Side-chain swaps in a minibinder against a Lunatimonas DUF306 protein

The target is a DUF306 domain-containing protein from Lunatimonas. Its site consists of strands and adjoining loops that carry both charged and nonpolar side chains.

Target sequence: MTKKITVALLALGLLAYACQPDQDPPQIQSLAHTEWEVTGYLTASASAMHSSPIRYKLAFLSDSTFLLKLDANVLTGKFAYGSDGSFQILETKKTKDCCDNEYALEMEVIFKSATEFIIRQDRSTLMGDGELYLRRK

The starting design is a helical minibinder of 91 residues: MSLEELLERARRVLGPFGEEDAEYVLKYLTALKRAGVERSKRYYKEIRSLVMSVGLQIVEELSEEEREEVERELREFVEEVRRFLEELAAQ

Structure prediction before any mutation:
């Protein structure tokens, strides 16, 4: 009798383990020294997906500094990122060269508006007044 | 659309690109029935983010005509998830 009860309790334990609630995805604790390519965006209206025509680079140079390469210009500045996915651009500085195309200018607007950064392995999304889709280099 | 129908559609839409991505979406869809309003909105954002990211990867490999069909299918799936969330909230 005790042997069957012990086996049953072990079996129930294994079933409970196998039926664990869904878990949150792995998250990056620090963005420092990560590099990403922009793959596309959605505008605030979310009416259409816009694939990136070239591989625009976004680099997080430290825990608080970034570099976004446009067509002709480089946008640099400071950001804040929390482990809860909160995100904010704090300041920006942009070179003054001609000329970034319209895609890159819209990408920059969406990037600057971001308030949340969702990361899943090698894919991520910056969310704000639109969505910016990224892939880890 | 029922949860089972959503799960089947998720497997069809995402399965060709990786079982891990499809299974991840399935976990979030399953959790929607148990989640409160705030967590359900977060899960919807996670599903949308992953689906659109996969879609952008596919679109890079397709002709313009094929791209429109894939984009439509992904948008329809995301919209069906949103409707499912709304139905749960109305209960």
């Amino acid at each position: 009798m005790t042997k069957k009860i012990t086996v049953a309790l072990l079996a129930l334990g294994l079933l409970a383990y196998a039926c664990q609630p869904d878990q949150d995805p792995p998250q990056i604790q620090s963005l420092a020294h990560t590099e990403w390519e922009v793959t596309g965006y959605l505008t605030a209206s979310a009416s259409a997906m816009h694939s990136s025509p070239i591989r625009y680079k976004l680099a997080f140079l430290s825990d608080s500094t970034f570099l976004l390469k446009l067509d002709a210009n480089v946008l640099t500045g400071k950001f804040a990122y929390g482990s809860d996915g909160s995100f904010q651009i704090l300041e920006t500085k942009k070179t003054k060269d001609c000329c970034d195309n319209e895609y890159a200018l819209e990408m920059e607007v969406i990037f600057k508006s971001a308030t949340e950064f969702i990361i899943r392995q090698d894919r991520s999304t910056l969310m704000g007044d639109g969505e910016l889709y990224l892939r880890r280099k | 659309m029922s949860l089972e129908e959503l799960l089947e559609r998720a497997r069809r839409v995402l399965g060709p690109f990786g079982e891990e991505d499809a299974e991840y979406v399935l976990k979030y869809l399953t959790a929607l029935k148990r989640a409160g309003v705030e967590r359900s909105k977060r899960y919807y954002k996670e599903i949308r983010s992953l689906v659109m990211s996969v879609g952008l990867q596919i679109v890079e490999e397709l002709s313009e005509e094929e791209r429109e069909e894939v984009e439509r299918e992904l948008r329809e799936f995301v919209e069906e998830v949103r409707r499912f969330l709304e139905e749960l909230a109305a209960q």

All structures and binding outcomes described here are computed predictions, not measurements. Each mutant is made from the running best, initially the starting design, and compared with it. Residues belong to the binder unless assigned to the target.

(1) With methionine in place of Lys45, on helix 3, predicted binding deteriorates relative to the running best. Lys45 forms a salt bridge with target Glu116 and lies against target Met127. The mutant cannot be placed reliably, but methionine offers a long chain without a charge, suggesting that the charge matters.

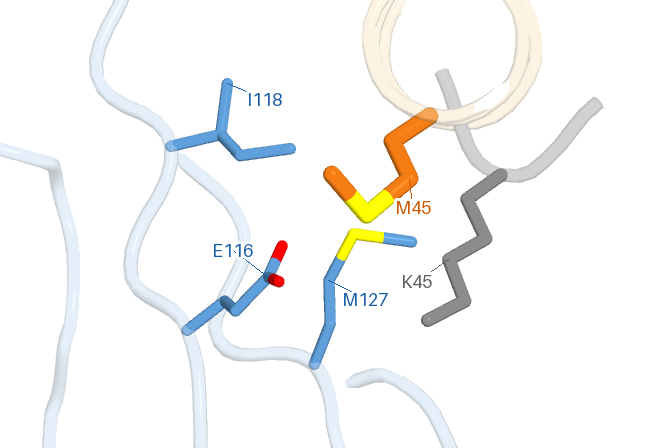
Methionine (orange) in place of Lys45 (gray), with target Glu116, Ile118 and Met127 (blue). Dashes in these pictures mark polar contacts in a single prediction; only those that persist from model to model count as bonds in the text.

(2) With alanine in place of Ser53, on helix 3, predicted affinity decreases sharply. Ser53 rests against target Arg123. Alanine removes only the hydroxyl, which points to a polar role for it, although the mutant's own contacts are uncertain.

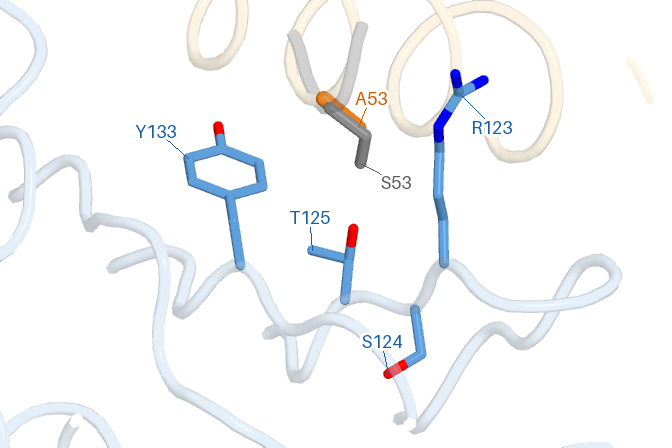
Alanine in place of Ser53, with target Arg123, Thr125 and Tyr133.

(3) The predicted binding call for glutamine in place of Asp21, on helix 2, is a loss. Asp21 forms a salt bridge with target Arg123. No dependable binding mode emerges, plausibly because a neutral amide cannot replace the charge pairing.

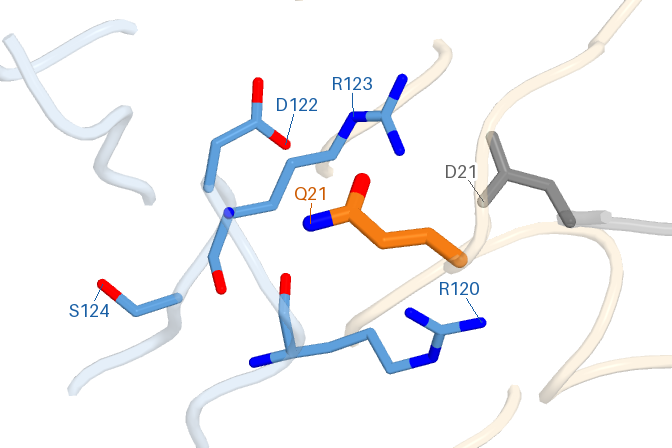
Glutamine in place of Asp21, overlaid on the earlier pose, with target Arg120 and Arg123.

(4) This mutant has glutamate in place of Asp21 and arginine in place of Tyr24 on helix 2, with leucine in place of Glu46 and alanine in place of Ser53 on helix 3. Modelled binding deteriorates greatly, and its placement is uncertain. Tyr24 lies against target Pro25 and Arg120, where arginine could be repelled, while Glu46 only grazes the target. Both Asp21 and Ser53 contact target Arg123, and the alanine swap is already costly alone.

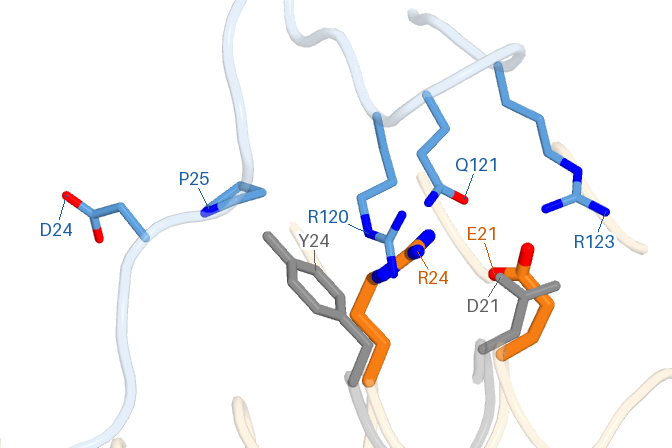
Arginine in place of Tyr24 and glutamate in place of Asp21, overlaid on the earlier pose, with target Pro25, Arg120 and Arg123.

(5) With alanine in place of Asp21, computed affinity decreases. The bound arrangement is unresolved, but a methyl group cannot pair with target Arg123. As with glutamine, loss of the negative charge is the likely cause.

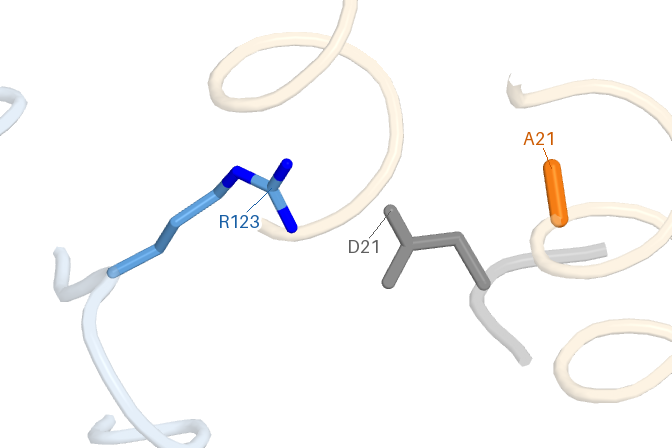
Alanine in place of Asp21, overlaid on the earlier pose, with target Arg123.

(6) For threonine in place of Glu20, lysine in place of Asp21, tyrosine in place of Gln57 and phenylalanine in place of Glu71, the predicted call is a large loss. In the running best, Glu20 and Gln57 hydrogen-bond to target Gln121 and Arg123, respectively, and Glu71 on helix 4 touches target Met49. The mutant gives no reliable complex. Lysine may repel target Arg123, but its share cannot be separated from the rest.

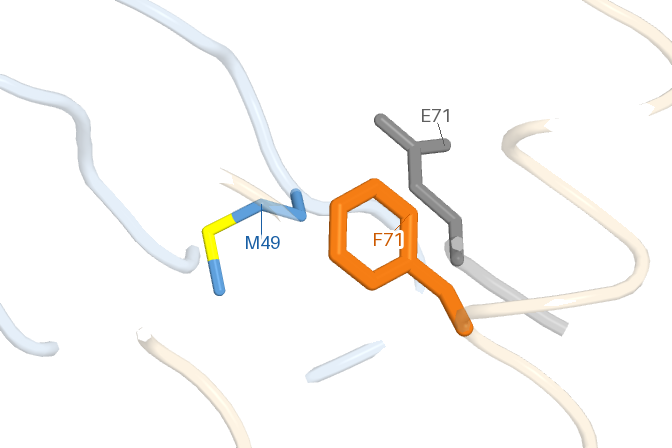
Phenylalanine in place of Glu71, with target Met49.

(7) With alanine in place of Lys27, on helix 2, predicted binding deteriorates greatly. Lys27 has no persistent contact with the target, and the mutant's position is uncertain, so the contacts do not explain this result.

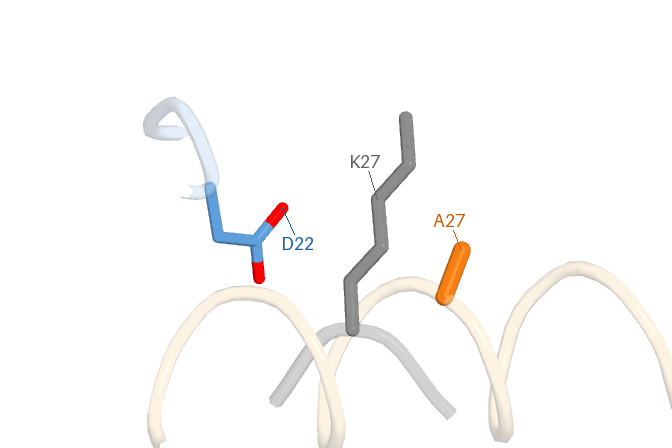
Alanine in place of Lys27, overlaid on the earlier pose, with target Asp22.

(8) With aspartate in place of Tyr28, phenylalanine in place of Glu46 and glutamate in place of Gln57, predicted affinity increases. On helix 2, Asp28 trades tyrosine's contact with target Pro25 for a salt bridge to target Arg120. On helix 3, Phe46 settles against target Pro25, Ile118 and Arg120, where glutamate only brushes the first two. Glu57 replaces a hydrogen bond to target Arg123 with salt bridges to target Arg123 and Arg135. Acids facing arginines and a ring covering nonpolar surface are all plausible contributors, though none is isolated. This mutant becomes the running best.

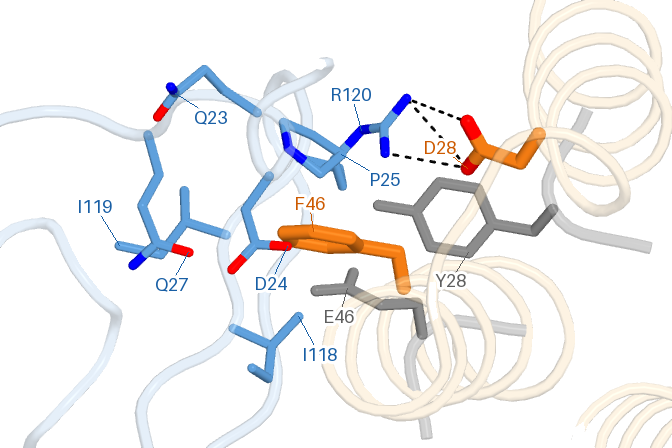
Phenylalanine in place of Glu46 and aspartate in place of Tyr28, with target Pro25, Ile118 and Arg120.

(9) The computed binding call for arginine in place of Lys45 is a loss. Arginine keeps the salt bridge to target Glu116 and the contact with target Met127, but lacks the contact that lysine now makes with target Ile118. Arg39 also loses its packing against target Gln23. Positive charge alone appears insufficient here.

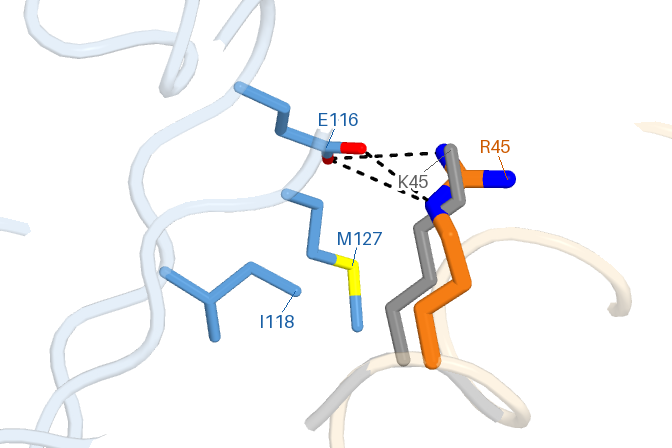
Arginine in place of Lys45, with target Glu116, Ile118 and Met127.

(10) This mutant has glutamate in place of Lys45, leucine in place of Val59, tryptophan in place of Glu71 and glycine in place of Arg75. Predicted binding deteriorates greatly, with no trustworthy placement. Glutamate would confront target Glu116 with a like charge. Glycine removes the side chain that hydrogen-bonds to the backbone of target Ser47 and may loosen helix 4. The other swaps add bulk near target Ser51 and Met49.

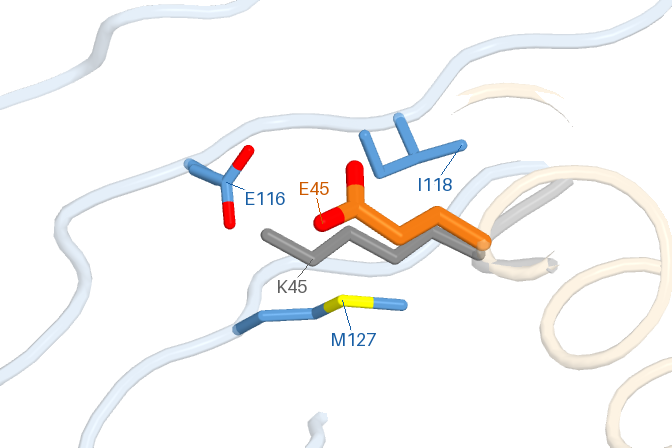
Glutamate in place of Lys45, overlaid on the earlier pose, with target Glu116, Ile118 and Met127.

(11) With glutamate in place of Phe46, lysine in place of Arg48 and glutamine in place of Glu57, modelled affinity decreases sharply. The new contacts are uncertain. Lysine could preserve the salt bridge from position 48 to target Glu131, so losing the ring at 46 and the charge at 57 is the likelier explanation.

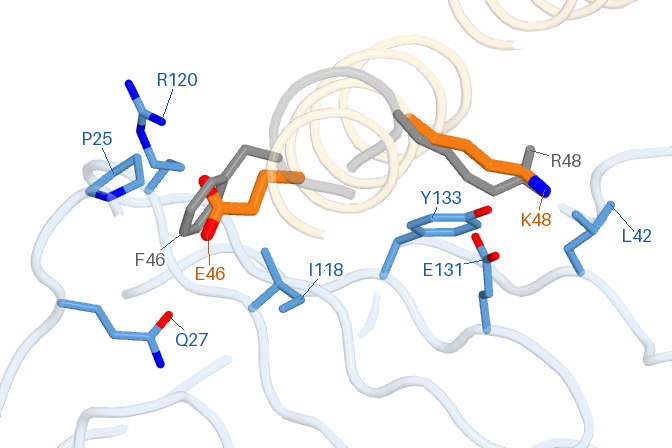
Glutamate in place of Phe46 and lysine in place of Arg48, overlaid on the earlier pose, with target Ile118, Arg120 and Glu131.

(12) For glutamate in place of both Arg34 and Phe46, lysine in place of Glu57 and leucine in place of Val78, the predicted call is a large loss. No clear binding mode is found. Besides removing the ring, the swaps reverse charges that pair with target Asp22 (position 34) and target Arg123 and Arg135 (position 57), probably turning attraction into repulsion. Val78 has no lasting target contact.

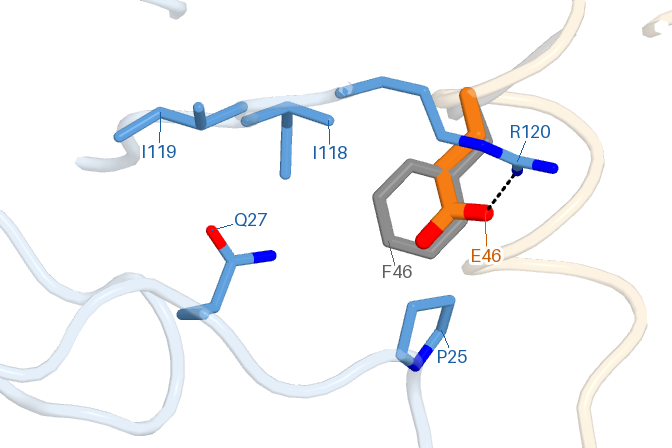
Glutamate in place of Phe46, with target Pro25, Ile118 and Arg120.

(13) With alanine in place of Phe46, tryptophan in place of Glu57 and asparagine in place of Arg75, computed binding deteriorates greatly. The complex is poorly defined. Alanine is probably too small to cover target Pro25 and Ile118, tryptophan cannot form salt bridges, and asparagine may not reach target Ser47.

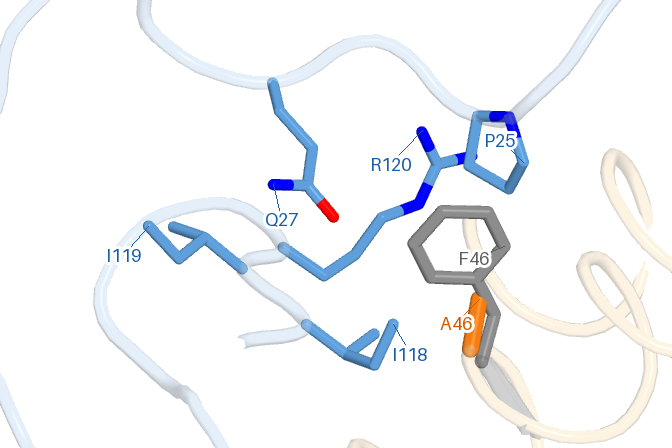
Alanine in place of Phe46, with target Pro25, Ile118 and Arg120.

(14) With phenylalanine in place of Tyr43, on helix 3, predicted affinity decreases. Tyrosine rests on target Pro25, whereas phenylalanine holds no consistent contact, and Arg39 stops packing against target Gln23. The hydroxyl may help seat this part of the helix against the target's loop.

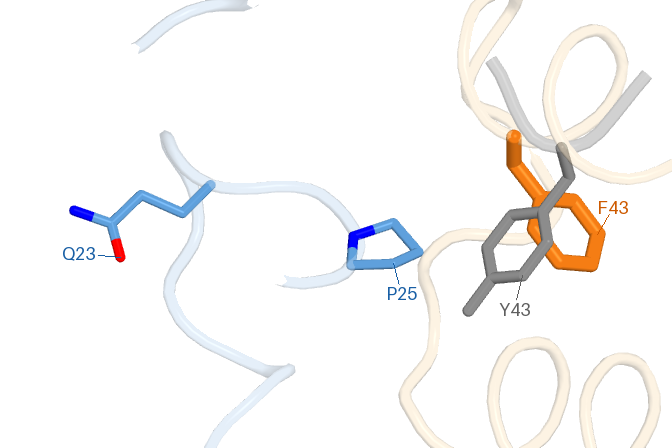
Phenylalanine in place of Tyr43, with target Gln23 and Pro25.

(15) For tyrosine in place of both Lys45 and Ser53, with leucine in place of Arg75, the modelled call is a large loss. The original residues make polar links to target Glu116, Arg123 and Ser47, respectively. The mutant cannot be positioned with confidence, but it lacks the charge at 45, and a ring may crowd the space that serine occupies.

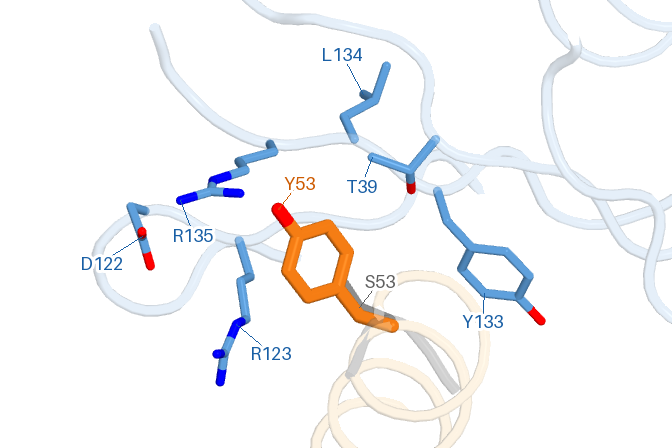
Tyrosine in place of Ser53, with target Arg123, Tyr133 and Arg135.

(16) This mutant has arginine in place of both Tyr24 and Glu71, glutamate in place of Phe46 and glutamine in place of Glu57. Predicted binding deteriorates. Arg24 keeps a hydrogen bond to target Gln121 but brings positive charge near target Arg120 and Arg123. Gln57 hydrogen-bonds to target Arg135 instead of forming salt bridges, and Arg42 loses its pairing with target Asp24. New links from Glu46 to target Arg120 and from Arg71 to target Ser51 apparently do not offset these changes and the missing ring.

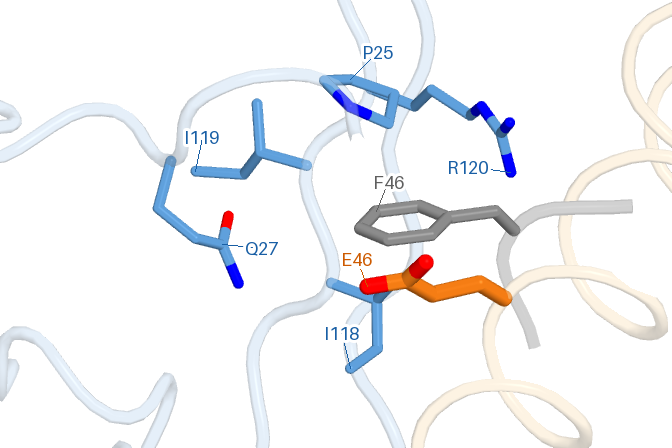
Glutamate in place of Phe46, with target Pro25, Ile118 and Arg120.

(17) With threonine in place of Leu50, on helix 3, predicted affinity increases greatly. Leucine only grazes target Arg123 and threonine only grazes target Arg120, so direct contacts do not explain the gain. The smaller residue may let the helix settle differently: Arg42 exchanges its salt bridge to target Asp24 for packing and a backbone hydrogen bond with target Pro25. This mutant becomes the running best.

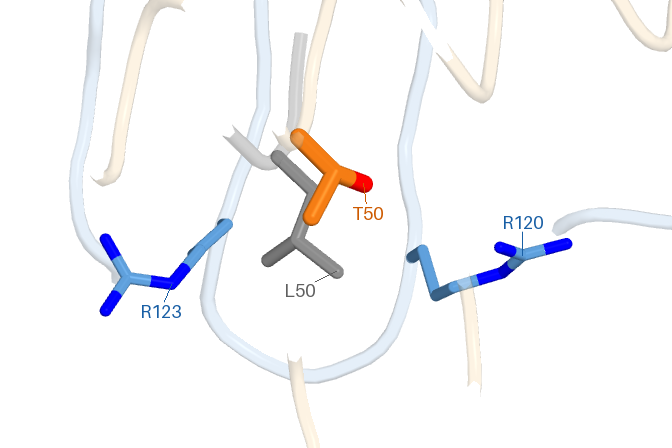
Threonine in place of Leu50, with target Arg120 and Arg123.

(18) For valine in place of Thr50, aspartate in place of Glu57 and leucine in place of Glu71, the predicted call is essentially no change. Val50 lies against target Arg120, Asp57 retains the salt bridges to target Arg123 and Arg135, and Leu71 gives up the contact with target Met49. Compact size at 50 and negative charge at 57 may be what count, although opposing effects could cancel. The swaps are not kept.

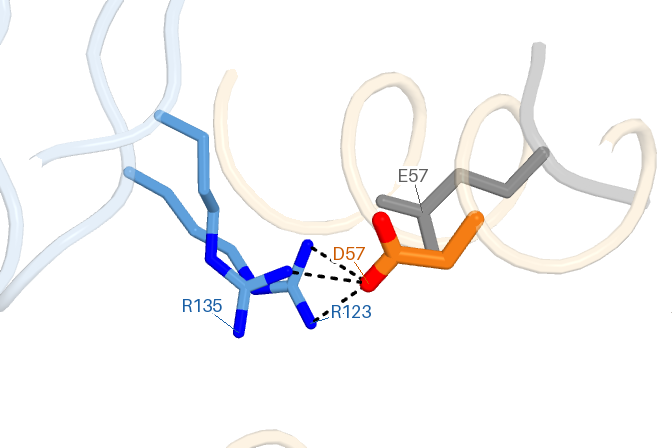
Aspartate in place of Glu57, with target Arg123 and Arg135.

(19) With valine in place of Thr30, lysine in place of Arg48, phenylalanine in place of Leu56 and alanine in place of Glu71, predicted binding improves. On helix 3, Phe56 keeps leucine's contacts with target Thr39, Gly40, Met49, Ser51 and Tyr133 and extends to target Tyr41 and His50. Lys48 preserves the salt bridge to target Glu131, Ala71 only skims target Met49, and position 30 still makes no regular contact. The broader ring is a plausible source of the gain but is not tested alone. All four swaps are kept.

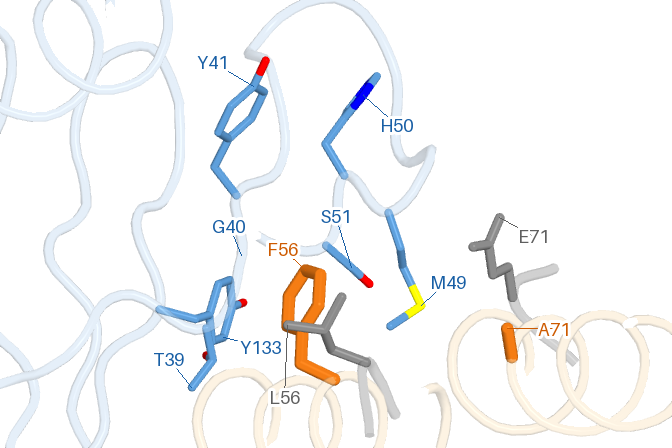
Phenylalanine in place of Leu56 and alanine in place of Glu71, with target Tyr41, Met49, His50 and Tyr133.

The best design overall combines the swaps of mutants 8, 17 and 19 and is predicted to bind far better than the start, with a confidently modelled interface.

Final sequence: MSLEELLERARRVLGPFGEEDAEYVLKDLVALKRAGVERSKRYYKFIKSTVMSVGFEIVEELSEEEREEVARELREFVEEVRRFLEELAAQ

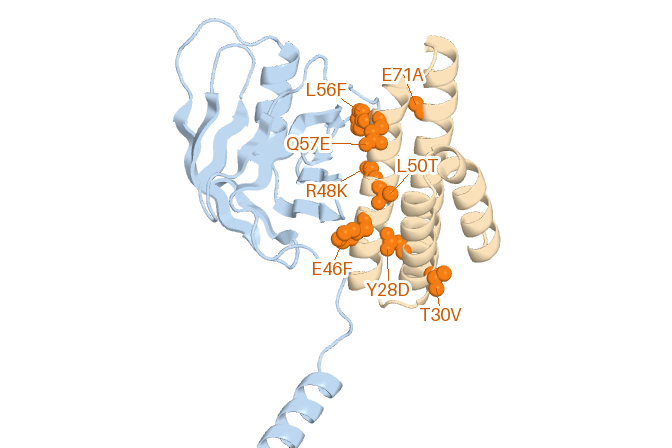
The final complex, with the target pale blue, the binder pale orange and side chains that differ from the start as orange spheres.

The predictions favor a binder that lays helix 3 across the site, supported by helix 2. Acids at 21, 28 and 57 meet the target's cluster of Arg120, Arg123 and Arg135. Lysine at 45, preferred over methionine or arginine, pairs with target Glu116, while lysine or arginine at 48 pairs with target Glu131. The favored designs place aromatic rings at 46, over target Pro25 and Ile118, and at 56, against target Met49 and Tyr133, although both arrive alongside other swaps. They also have tyrosine at 24 and 43, serine at 53, a compact residue such as threonine at 50 and, for unexplained reasons, lysine at 27. The predictions argue against positive charge near the target's arginines, neutral residues at 21 or 45, loss of the ring at 46, and removal of the hydroxyl at 43 or 53.